Designing an antibody Fv against a helix-turn-helix transcriptional regulator

The target is a helix-turn-helix transcriptional regulator from Actinotignum urinale, possibly a single domain of it: MSAILTDDFKAKINSLGITQLAVAKMMGITPQQFNQIWNGNAQPSTTFIVKAIQAGLGENFSDIAEARAEESQQQK

The starting Fv, numbered sequentially along each chain: VH: EVKLQESGPSLVKPSQTLSLTCSVTGDSISGGLWSWIRQFPGNRLEYMGFVSRNGFTHYNPSLKSRISITRDTSKNQYYLDLNSVTTEDTAVYYCANKPPRYWGQGTTVTVSS VL: DIELTQSPATLSVTPGNSVSISCRASQSVTNDDGRSILFWYQQKSHESPRLLIKYADKLESGIPSRFSGSGSGTDFTLSINSVETEDLAVYFCQQSGDSTITFGGGTKLEIK

Predicted complex (target, then binder):
């Protein structure tokens, strides 16, 4: 099991009309960390989720991240 | 229900600073991002900028040298300051959340000698 | 900046008929996941704008189903099926993406 960003969170970020660099700055995380999580190369940590909420990008965990089963493990 | 209400002067002289307040009330505030949008005579809408829950600001590049958006969380208010106004800043000014779903009623500001 | 061009500038329609309003973007407003960051607003006289359509084709909660949105890339349409007299308003499209937030110039819908 792993965590990924929700489609709704990604859509919200894309709707802000600012660069992802600016979003990372707003959240107080590095652009590299933001990029890794955005592209699925790292999981959204609890710290990432808290910083997104503190910036006003969601109210709770499920606004930002969701659990994903690995496809090779998830036959049904 | 989230409600937004603009307040401030209706008449400002050229070269002065336009200062507006948005008062936010309601049981829920979606997203926690707060913007200013203005509408010129002839209906044209222009995004001005926003302030985030934690105080980050972003401004329309066309206004960047003149605009300041701030907040006071204890009063549940956020503010617009627009410096060095001209008659071309005459507009209806709206506060709204971001993305804009909840809008204030708008306040008309005329810039005139 | 991505310019949004709305057409027509003005429409006149008899209640019960249907209309379509066009919004054309100077560059694609559809992101890599296929989601178009394009919104439609209704503004009645002496009122603030009201959100109708999110992400090009998602109806906002509480908005009548006679409103619908379609399109992708650079070409978008707001459709009003069986127009009612309370639909007298100016309609705006709005895009937001990585660059800037811009609005269309508006389309005024008049009721005969």
């Amino acid at each position: 099991m792993s965590a990924i960003l929700t489609d709704d969170f990604k859509a919200k970020i894309n709707s802000l009309g600012i660069t992802q660099l600016a979003v990372a700055k707003m959240m107080g995380i590095t652009p590299q960390q933001f990029n890794q999580i955005w592209n699925g190369n790292a999981q959204p940590s609890t710290t990432f989720i808290v910083k997104a909420i503190q910036a006003g990008l969601g109210e709770n965990f499920s606004d930002i991240a969701e659990a994903r089963a690995e496809e090779s493990q998830q036959q049904k | 229900e989230v409600k937004l209400q603009e307040s401030g002067p209706s008449l400002v002289k050229p070269s002065q600073t336009l200062s507006l307040t948005c008062s936010v009330t309601g049981d829920s505030i979606s997203g926690g991002l707060w913007s200013w949008i203005r509408q010129f005579p002839g209906n044209r809408l222009e995004y001005m900028g926003f302030v985030s829950r934690n105080g980050f600001t972003h401004y329309n590049p066309s206004l960047k040298s003149r605009i300041s958006i701030t907040r006071d969380t204890s009063k549940n208010q956020y503010y617009l300051d627009l410096n060095s106004v001209t008659t071309e800043d005459t507009a209806v000014y709206y506060c709204a959340n971001k993305p804009p779903r909840y809008w204030g009623q708008g306040t008309t500001v005329t810039v005139s000698s | 900046d991505i310019e949004l061009t709305q057409s027509p500038a003005t429409l006149s329609v008899t209640p019960g008929n249907s209309v379509s309003i066009s919004c054309r973007a100077s560059q694609s407003v559809t992101n890599d996941d296929g989601r178009s960051i394009l919104f439609w607003y209704q503004q009645k006289s002496h009122e603030s704008p009201r959100l109708l359509i999110k992400y090009a084709d998602k109806l906002e909660s509480g908005i009548p189903s006679r409103f619908s949105g379609s399109g992708s890339g650079t070409d978008f349409t707001l459709s009003i099926n069986s127009v009612e007299t309370e639909d007298l308003a100016v309609y705006f499209c709005q895009q937001s993406g990585d660059s800037t937030i811009t609005f269309g110039g508006g389309t005024k819908l008049e009721i005969k």

All structures and effects of substitutions described here come from computational prediction, not measurement.

What happens with light-chain Asn31→Ser/Asp98→Gly, when Asn31 in CDR-L1 only grazes target Asn14 and Asp98 in CDR-L3 only grazes target Gly17?

Prediction: Affinity is expected to rise, and this variant becomes the parent sequence. Ser31 packs against target Asn14 and hydrogen-bonds to it, while Gly98 stays peripheral. Light-chain Asp32 and Asp33 gain hydrogen bonds to target Trp38 and Asn14, respectively, though heavy-chain Phe56 loses target Ala22. Smaller side chains may let the loops settle closer, but neither substitution can be credited alone.

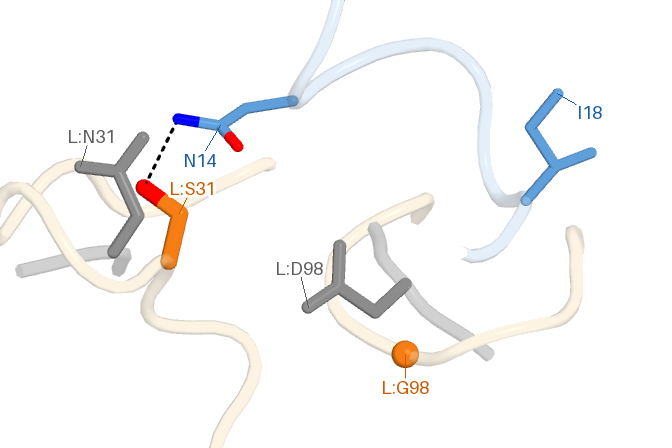
Light-chain Asn31→Ser/Asp98→Gly near target Asn14 and Ile18, with old side chains gray, new ones orange and target residues blue. In every panel, a dashed line is a polar contact in that particular model; some don't hold up in repeat predictions, and the text doesn't count them.

Heavy-chain Pro99 in CDR-H3 lightly brushes target Ser15. What does Pro99→Ser do?

Prediction: The calculation disfavors it. Serine makes the same faint contact, so the explanation may lie in loop shape, which proline's ring restrains.

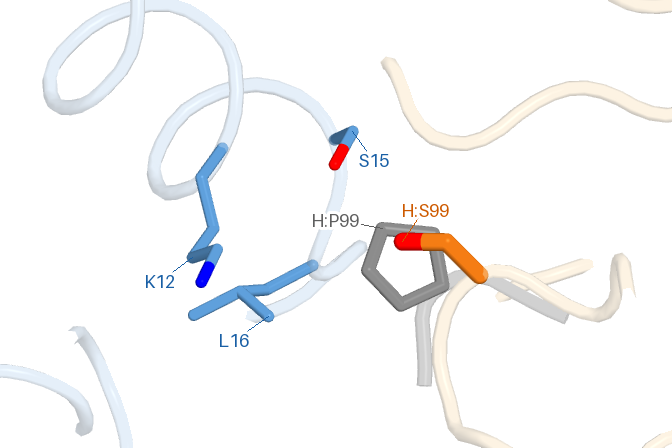
Heavy-chain Pro99→Ser beside target Lys12, Ser15 and Leu16.

How does heavy-chain Phe56→Leu fare, given that this CDR-H2 ring rests on target Lys25 and Met26?

Prediction: It is predicted to be very harmful, and no reliable bound arrangement emerges. Leucine is hydrophobic too, but probably lacks the broad face needed to cover these long side chains.

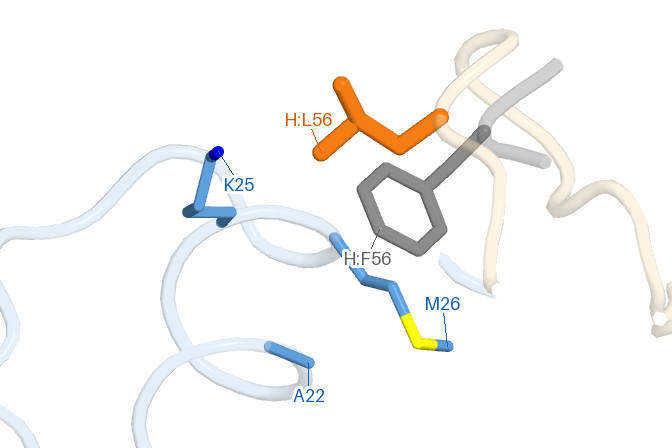
Heavy-chain Phe56→Leu with target Ala22, Lys25 and Met26.

What about heavy-chain Asn54→Thr/light-chain Phe39→Leu? Asn54 in CDR-H2 hydrogen-bonds to the backbone of target Met26 and Gln54 and packs against Gln54 and Ala55. Phe39 in CDR-L1 just reaches target Ser15.

Prediction: The predicted effect is strongly negative. Thr54 only skims the target, and Leu39 has no stable contact. Heavy-chain Arg53 also loses contacts, including its salt bridge to target Glu59. Branched threonine may unseat CDR-H2, although the light-chain substitution could contribute.

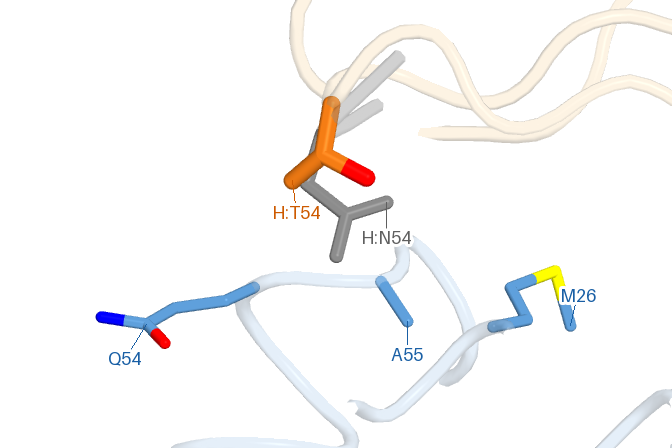
Heavy-chain Asn54→Thr with target Met26, Gln54 and Ala55.

What is the effect of light-chain Phe39→Tyr/Ser96→Leu? Phe39 is marginal to target Ser15, whereas Ser96 in CDR-L3 packs against it and hydrogen-bonds to its backbone.

Prediction: Predicted affinity is lower. Tyr39 remains marginal, and Leu96 keeps the packing but loses that hydrogen bond. A backbone bond to target Gly17 passes from light-chain Thr100 to Leu96. The missing serine hydroxyl is a plausible cause, though it is not tested alone.

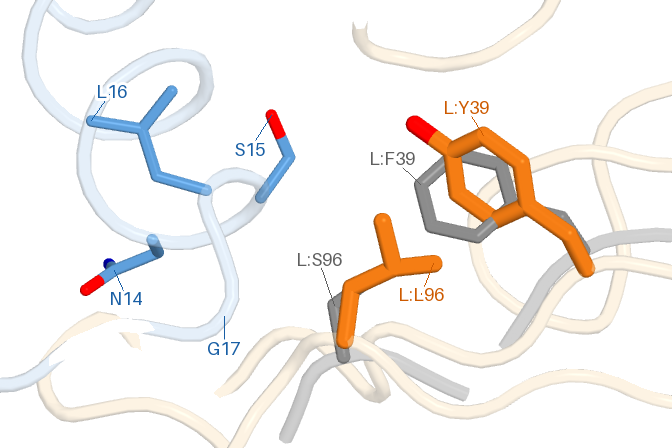
Light-chain Phe39→Tyr/Ser96→Leu beside target Asn14 through Gly17.

How does light-chain Asp33→Tyr/Ser96→Leu compare with the parent sequence, where Asp33 in CDR-L1 hydrogen-bonds to target Asn14 and Ser96 to the backbone of target Ser15?

Prediction: This pair is expected to reduce affinity sharply. Tyr33 packs on target Lys10, Ala11 and Asn14 and bonds to the Lys10 and Ala11 backbone, but both original hydrogen bonds disappear. The added contact evidently does not compensate, and either substitution could be responsible.

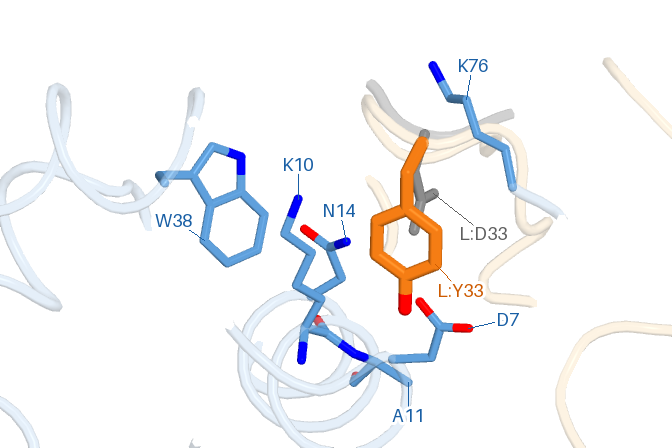
Light-chain Asp33→Tyr near target Lys10, Ala11, Asn14 and Trp38.

What follows from heavy-chain Arg53→Asp/Pro99→Tyr? Arg53 in CDR-H2 lies along target Gln54 through Gly56, bonds to the backbone of Ile53 and Ala55, and forms a salt bridge with Glu59. Pro99 grazes target Ser15.

Prediction: The variant is heavily disfavored by the calculation. Asp53 retains only packing on target Gly56, Tyr99 makes little contact, and heavy-chain Lys98 loses its hold on target Leu16. A short acid probably suits neither the helix end nor nearby Glu59, and replacing proline may add to the cost.

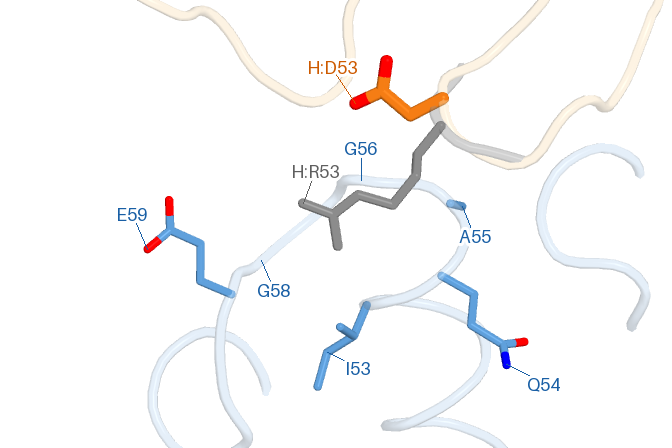
Heavy-chain Arg53→Asp with target Ile53 through Gly56 and Glu59.

Heavy-chain Leu33 in CDR-H1 sits against target Leu16. What comes of Leu33→Phe?

Prediction: The predicted effect is negative. The ring keeps Leu16 and adds target Lys12, Met26, Gly56 and Leu57, and heavy-chain Arg53 gains a bond to the target Gly58 backbone. However, heavy-chain Phe50 loses target Met26, suggesting that the extra bulk disturbs neighboring packing.

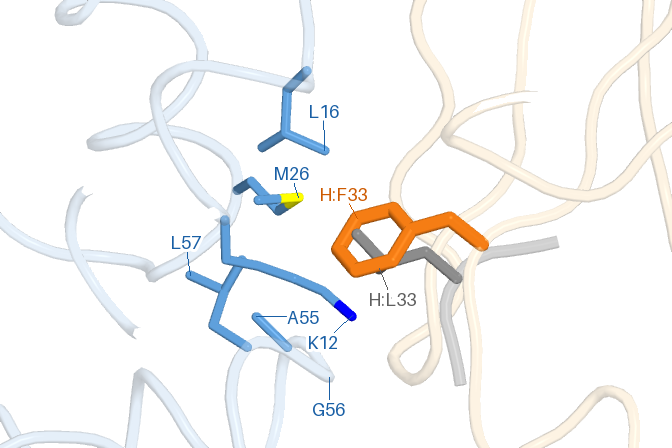
Heavy-chain Leu33→Phe among target Lys12, Leu16, Met26, Gly56 and Leu57.

What does heavy-chain Asn54→Phe do where asparagine bonds to the backbone of target Met26 and Gln54?

Prediction: Predicted affinity is far lower, and the complex cannot be modelled with confidence. A bulky ring without a hydrogen-bonding group seems ill suited to this polar site.

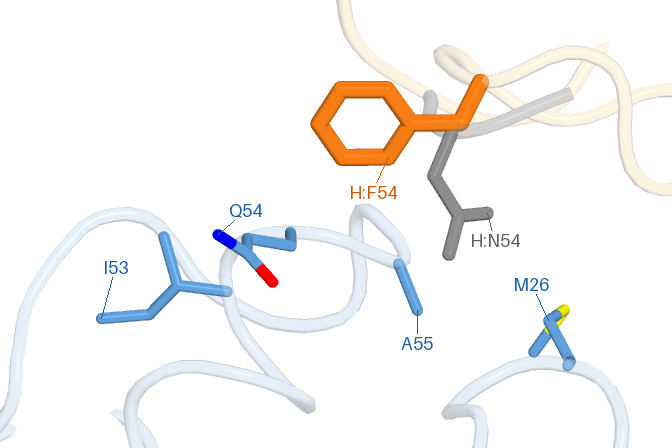
Heavy-chain Asn54→Phe near target Met26, Gln54 and Ala55.

And heavy-chain Arg53→Lys, at the residue that follows target Ile53 through Gly56 and pairs with Glu59?

Prediction: The substitution is predicted to be harmless, and the parent sequence stays. Lysine preserves the packing and backbone hydrogen bonds without the salt bridge, which therefore appears dispensable.

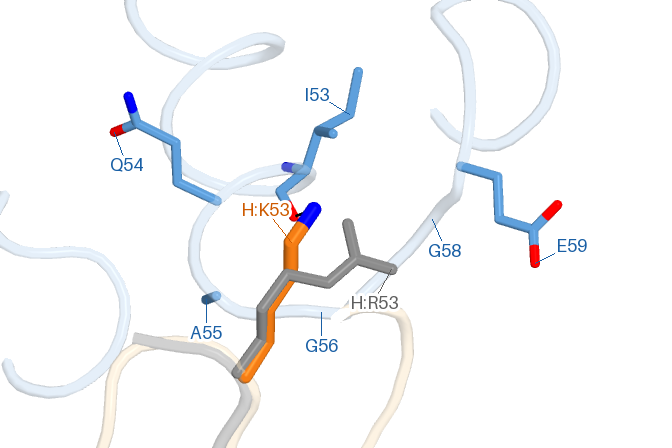
Heavy-chain Arg53→Lys with target Ile53 through Gly56 and Glu59.

How does heavy-chain Ser52→Asp/light-chain Thr100→Val perform? Ser52 in CDR-H2 packs against target Met26, and Thr100 in CDR-L3 shares a backbone hydrogen bond with target Gly17.

Prediction: The calculation strongly disfavors it and finds no dependable binding mode. Valine could still make a backbone bond, so a charge pressed against methionine is the likelier, though unproven, cause.

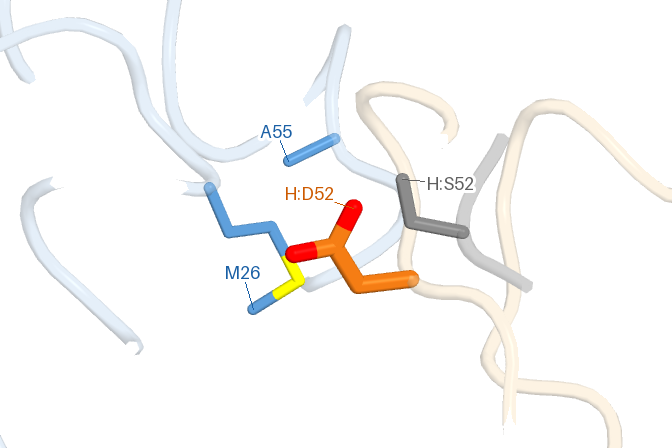
Heavy-chain Ser52→Asp near target Met26 and Ala55, with variant and parent superimposed.

Heavy-chain Ile29 in CDR-H1 has no persistent contact with the target. What is the result of Ile29→Ser?

Prediction: It is predicted to be helpful and is carried into the parent sequence. Ser29 also stays clear of the target, but heavy-chain Phe56 regains target Ala22. The benefit is presumably indirect, perhaps through loop positioning.

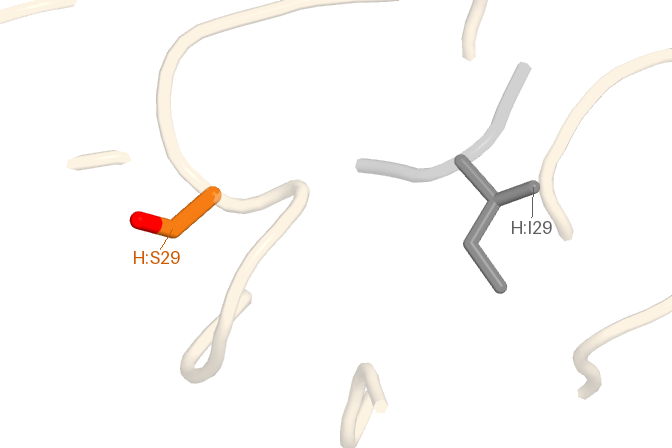
Heavy-chain Ile29→Ser with variant and parent superimposed and no target residue near enough to draw.

What happens with heavy-chain Asn54→Asp/light-chain Ser96→Tyr, when Asn54 bonds to the backbone of target Met26 and Gln54, and Ser96 to that of target Ser15?

Prediction: A large drop in affinity is expected, with no trustworthy model of the complex. Aspartate cannot donate a side-chain hydrogen bond to a backbone carbonyl, and tyrosine may crowd the serine's place. Their separate effects are unknown.

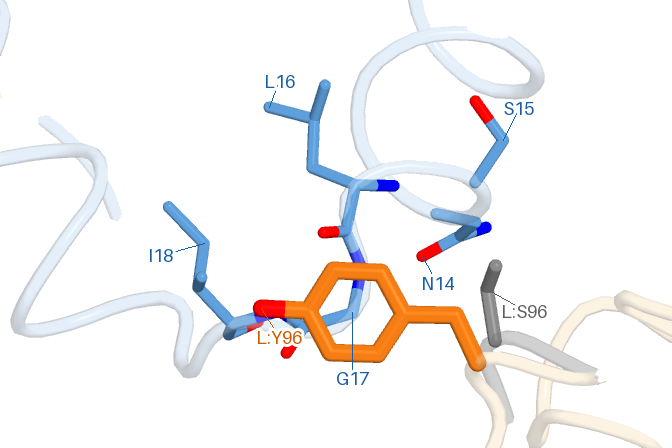
Light-chain Ser96→Tyr beside target Asn14 through Ile18, with variant and parent superimposed.

What about heavy-chain Lys98→His/light-chain Ile37→Tyr? Lys98 in CDR-H3 packs on target Leu16 and bonds to its backbone, while Ile37 in CDR-L1 rests on target Asn14 and Ser15.

Prediction: The predicted effect is positive, making this the new parent sequence. His98 keeps lysine's contacts, and Tyr37 adds packing on target Ala11 and a hydrogen bond to Asn14. Heavy-chain Leu33 gains target Gly56 and Leu57, and heavy-chain Pro99 gains Leu16, while light-chain Asp32 releases target Trp38 and Ser31 stops packing on Asn14. Tyrosine's ring and hydroxyl plausibly suit this partly polar helix face, but histidine may share the credit.

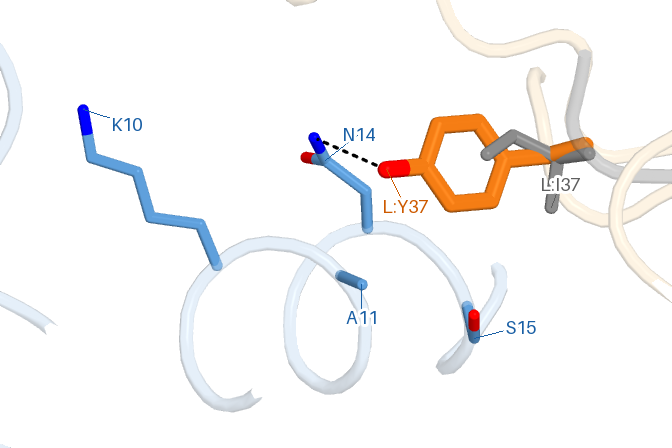
Light-chain Ile37→Tyr along target Lys10, Ala11, Asn14 and Ser15.

How does heavy-chain Leu33→Ile/Phe56→Trp fare, with Leu33 lying against target Gly56 and Leu57, and Phe56 covering target Ala22, Lys25 and Met26?

Prediction: Predicted affinity is essentially unchanged, so the parent sequence stands. Trp56 extends to target Ile18, Ile33 loses target Leu57, and heavy-chain Arg53 adds a bond to the target Gly58 backbone. The patch seems to accept a larger aromatic, though gains and losses may cancel.

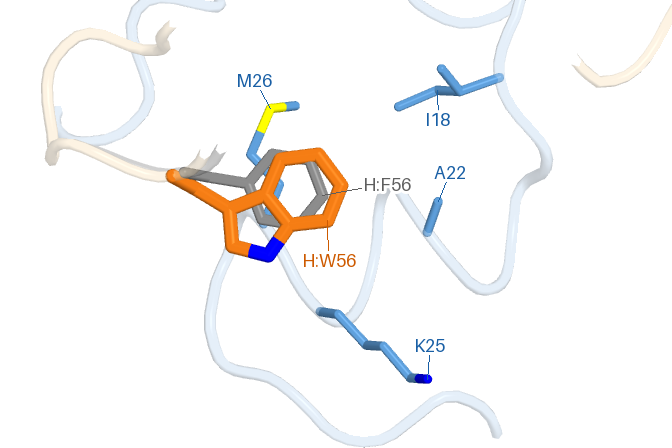
Heavy-chain Phe56→Trp over target Ile18, Ala22, Lys25 and Met26.

What does heavy-chain Arg53→Lys do in this parent sequence, where arginine still engages target Ile53 through Gly56 and Glu59?

Prediction: The predicted effect is neutral, and arginine is retained. Lysine loses the salt bridge and the bond to target Ile53 but keeps the packing and the Ala55 backbone bond, suggesting that these matter more.

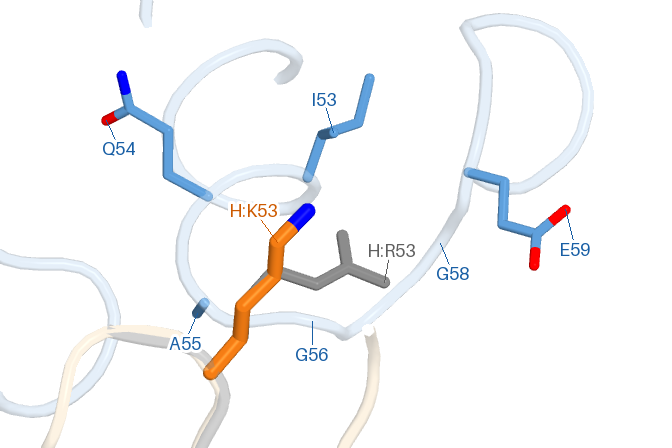
Heavy-chain Arg53→Lys beside target Ile53 through Gly56 and Glu59.

The best design combines heavy-chain Ile29→Ser/Lys98→His with light-chain Asn31→Ser/Ile37→Tyr/Asp98→Gly. The calculation favors it greatly over the start and models its interface confidently: VH: EVKLQESGPSLVKPSQTLSLTCSVTGDSSSGGLWSWIRQFPGNRLEYMGFVSRNGFTHYNPSLKSRISITRDTSKNQYYLDLNSVTTEDTAVYYCANHPPRYWGQGTTVTVSS VL: DIELTQSPATLSVTPGNSVSISCRASQSVTSDDGRSYLFWYQQKSHESPRLLIKYADKLESGIPSRFSGSGSGTDFTLSINSVETEDLAVYFCQQSGGSTITFGGGTKLEIK

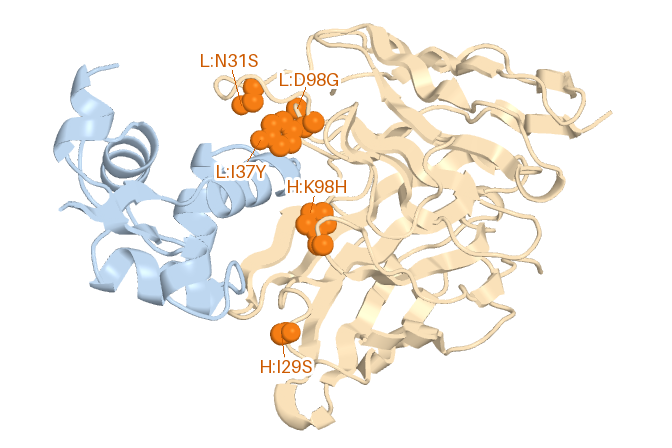
The final complex, with the target pale blue, the binder pale orange and substituted side chains as orange spheres.

What does this target want from a binder? Around target Met26 and Ile53 through Gly56, the predictions favor a closely fitting CDR-H2. On the heavy chain, that means an aromatic at 56, asparagine at 54 for backbone hydrogen bonds, long arginine or lysine at 53, and small, uncharged Ser52. Phe50 and His58 cover target Ile18, and position 33 does better with leucine than phenylalanine. Heavy-chain Ser29 and Pro99 appear to help through loop shape.

Along target Ala11 through Leu16, the favored design pairs packing with hydrogen bonds, using light-chain Ser31, Tyr37 and Ser96 and heavy-chain His98. The predictions argue against leucine at heavy-chain 56 and against replacing heavy-chain Asn54. From paired substitutions only, they also caution against acids at heavy-chain 52 or 53 and bulk at light-chain 96. Extra contacts alone do not ensure higher predicted affinity, particularly when existing hydrogen bonds or packing are lost.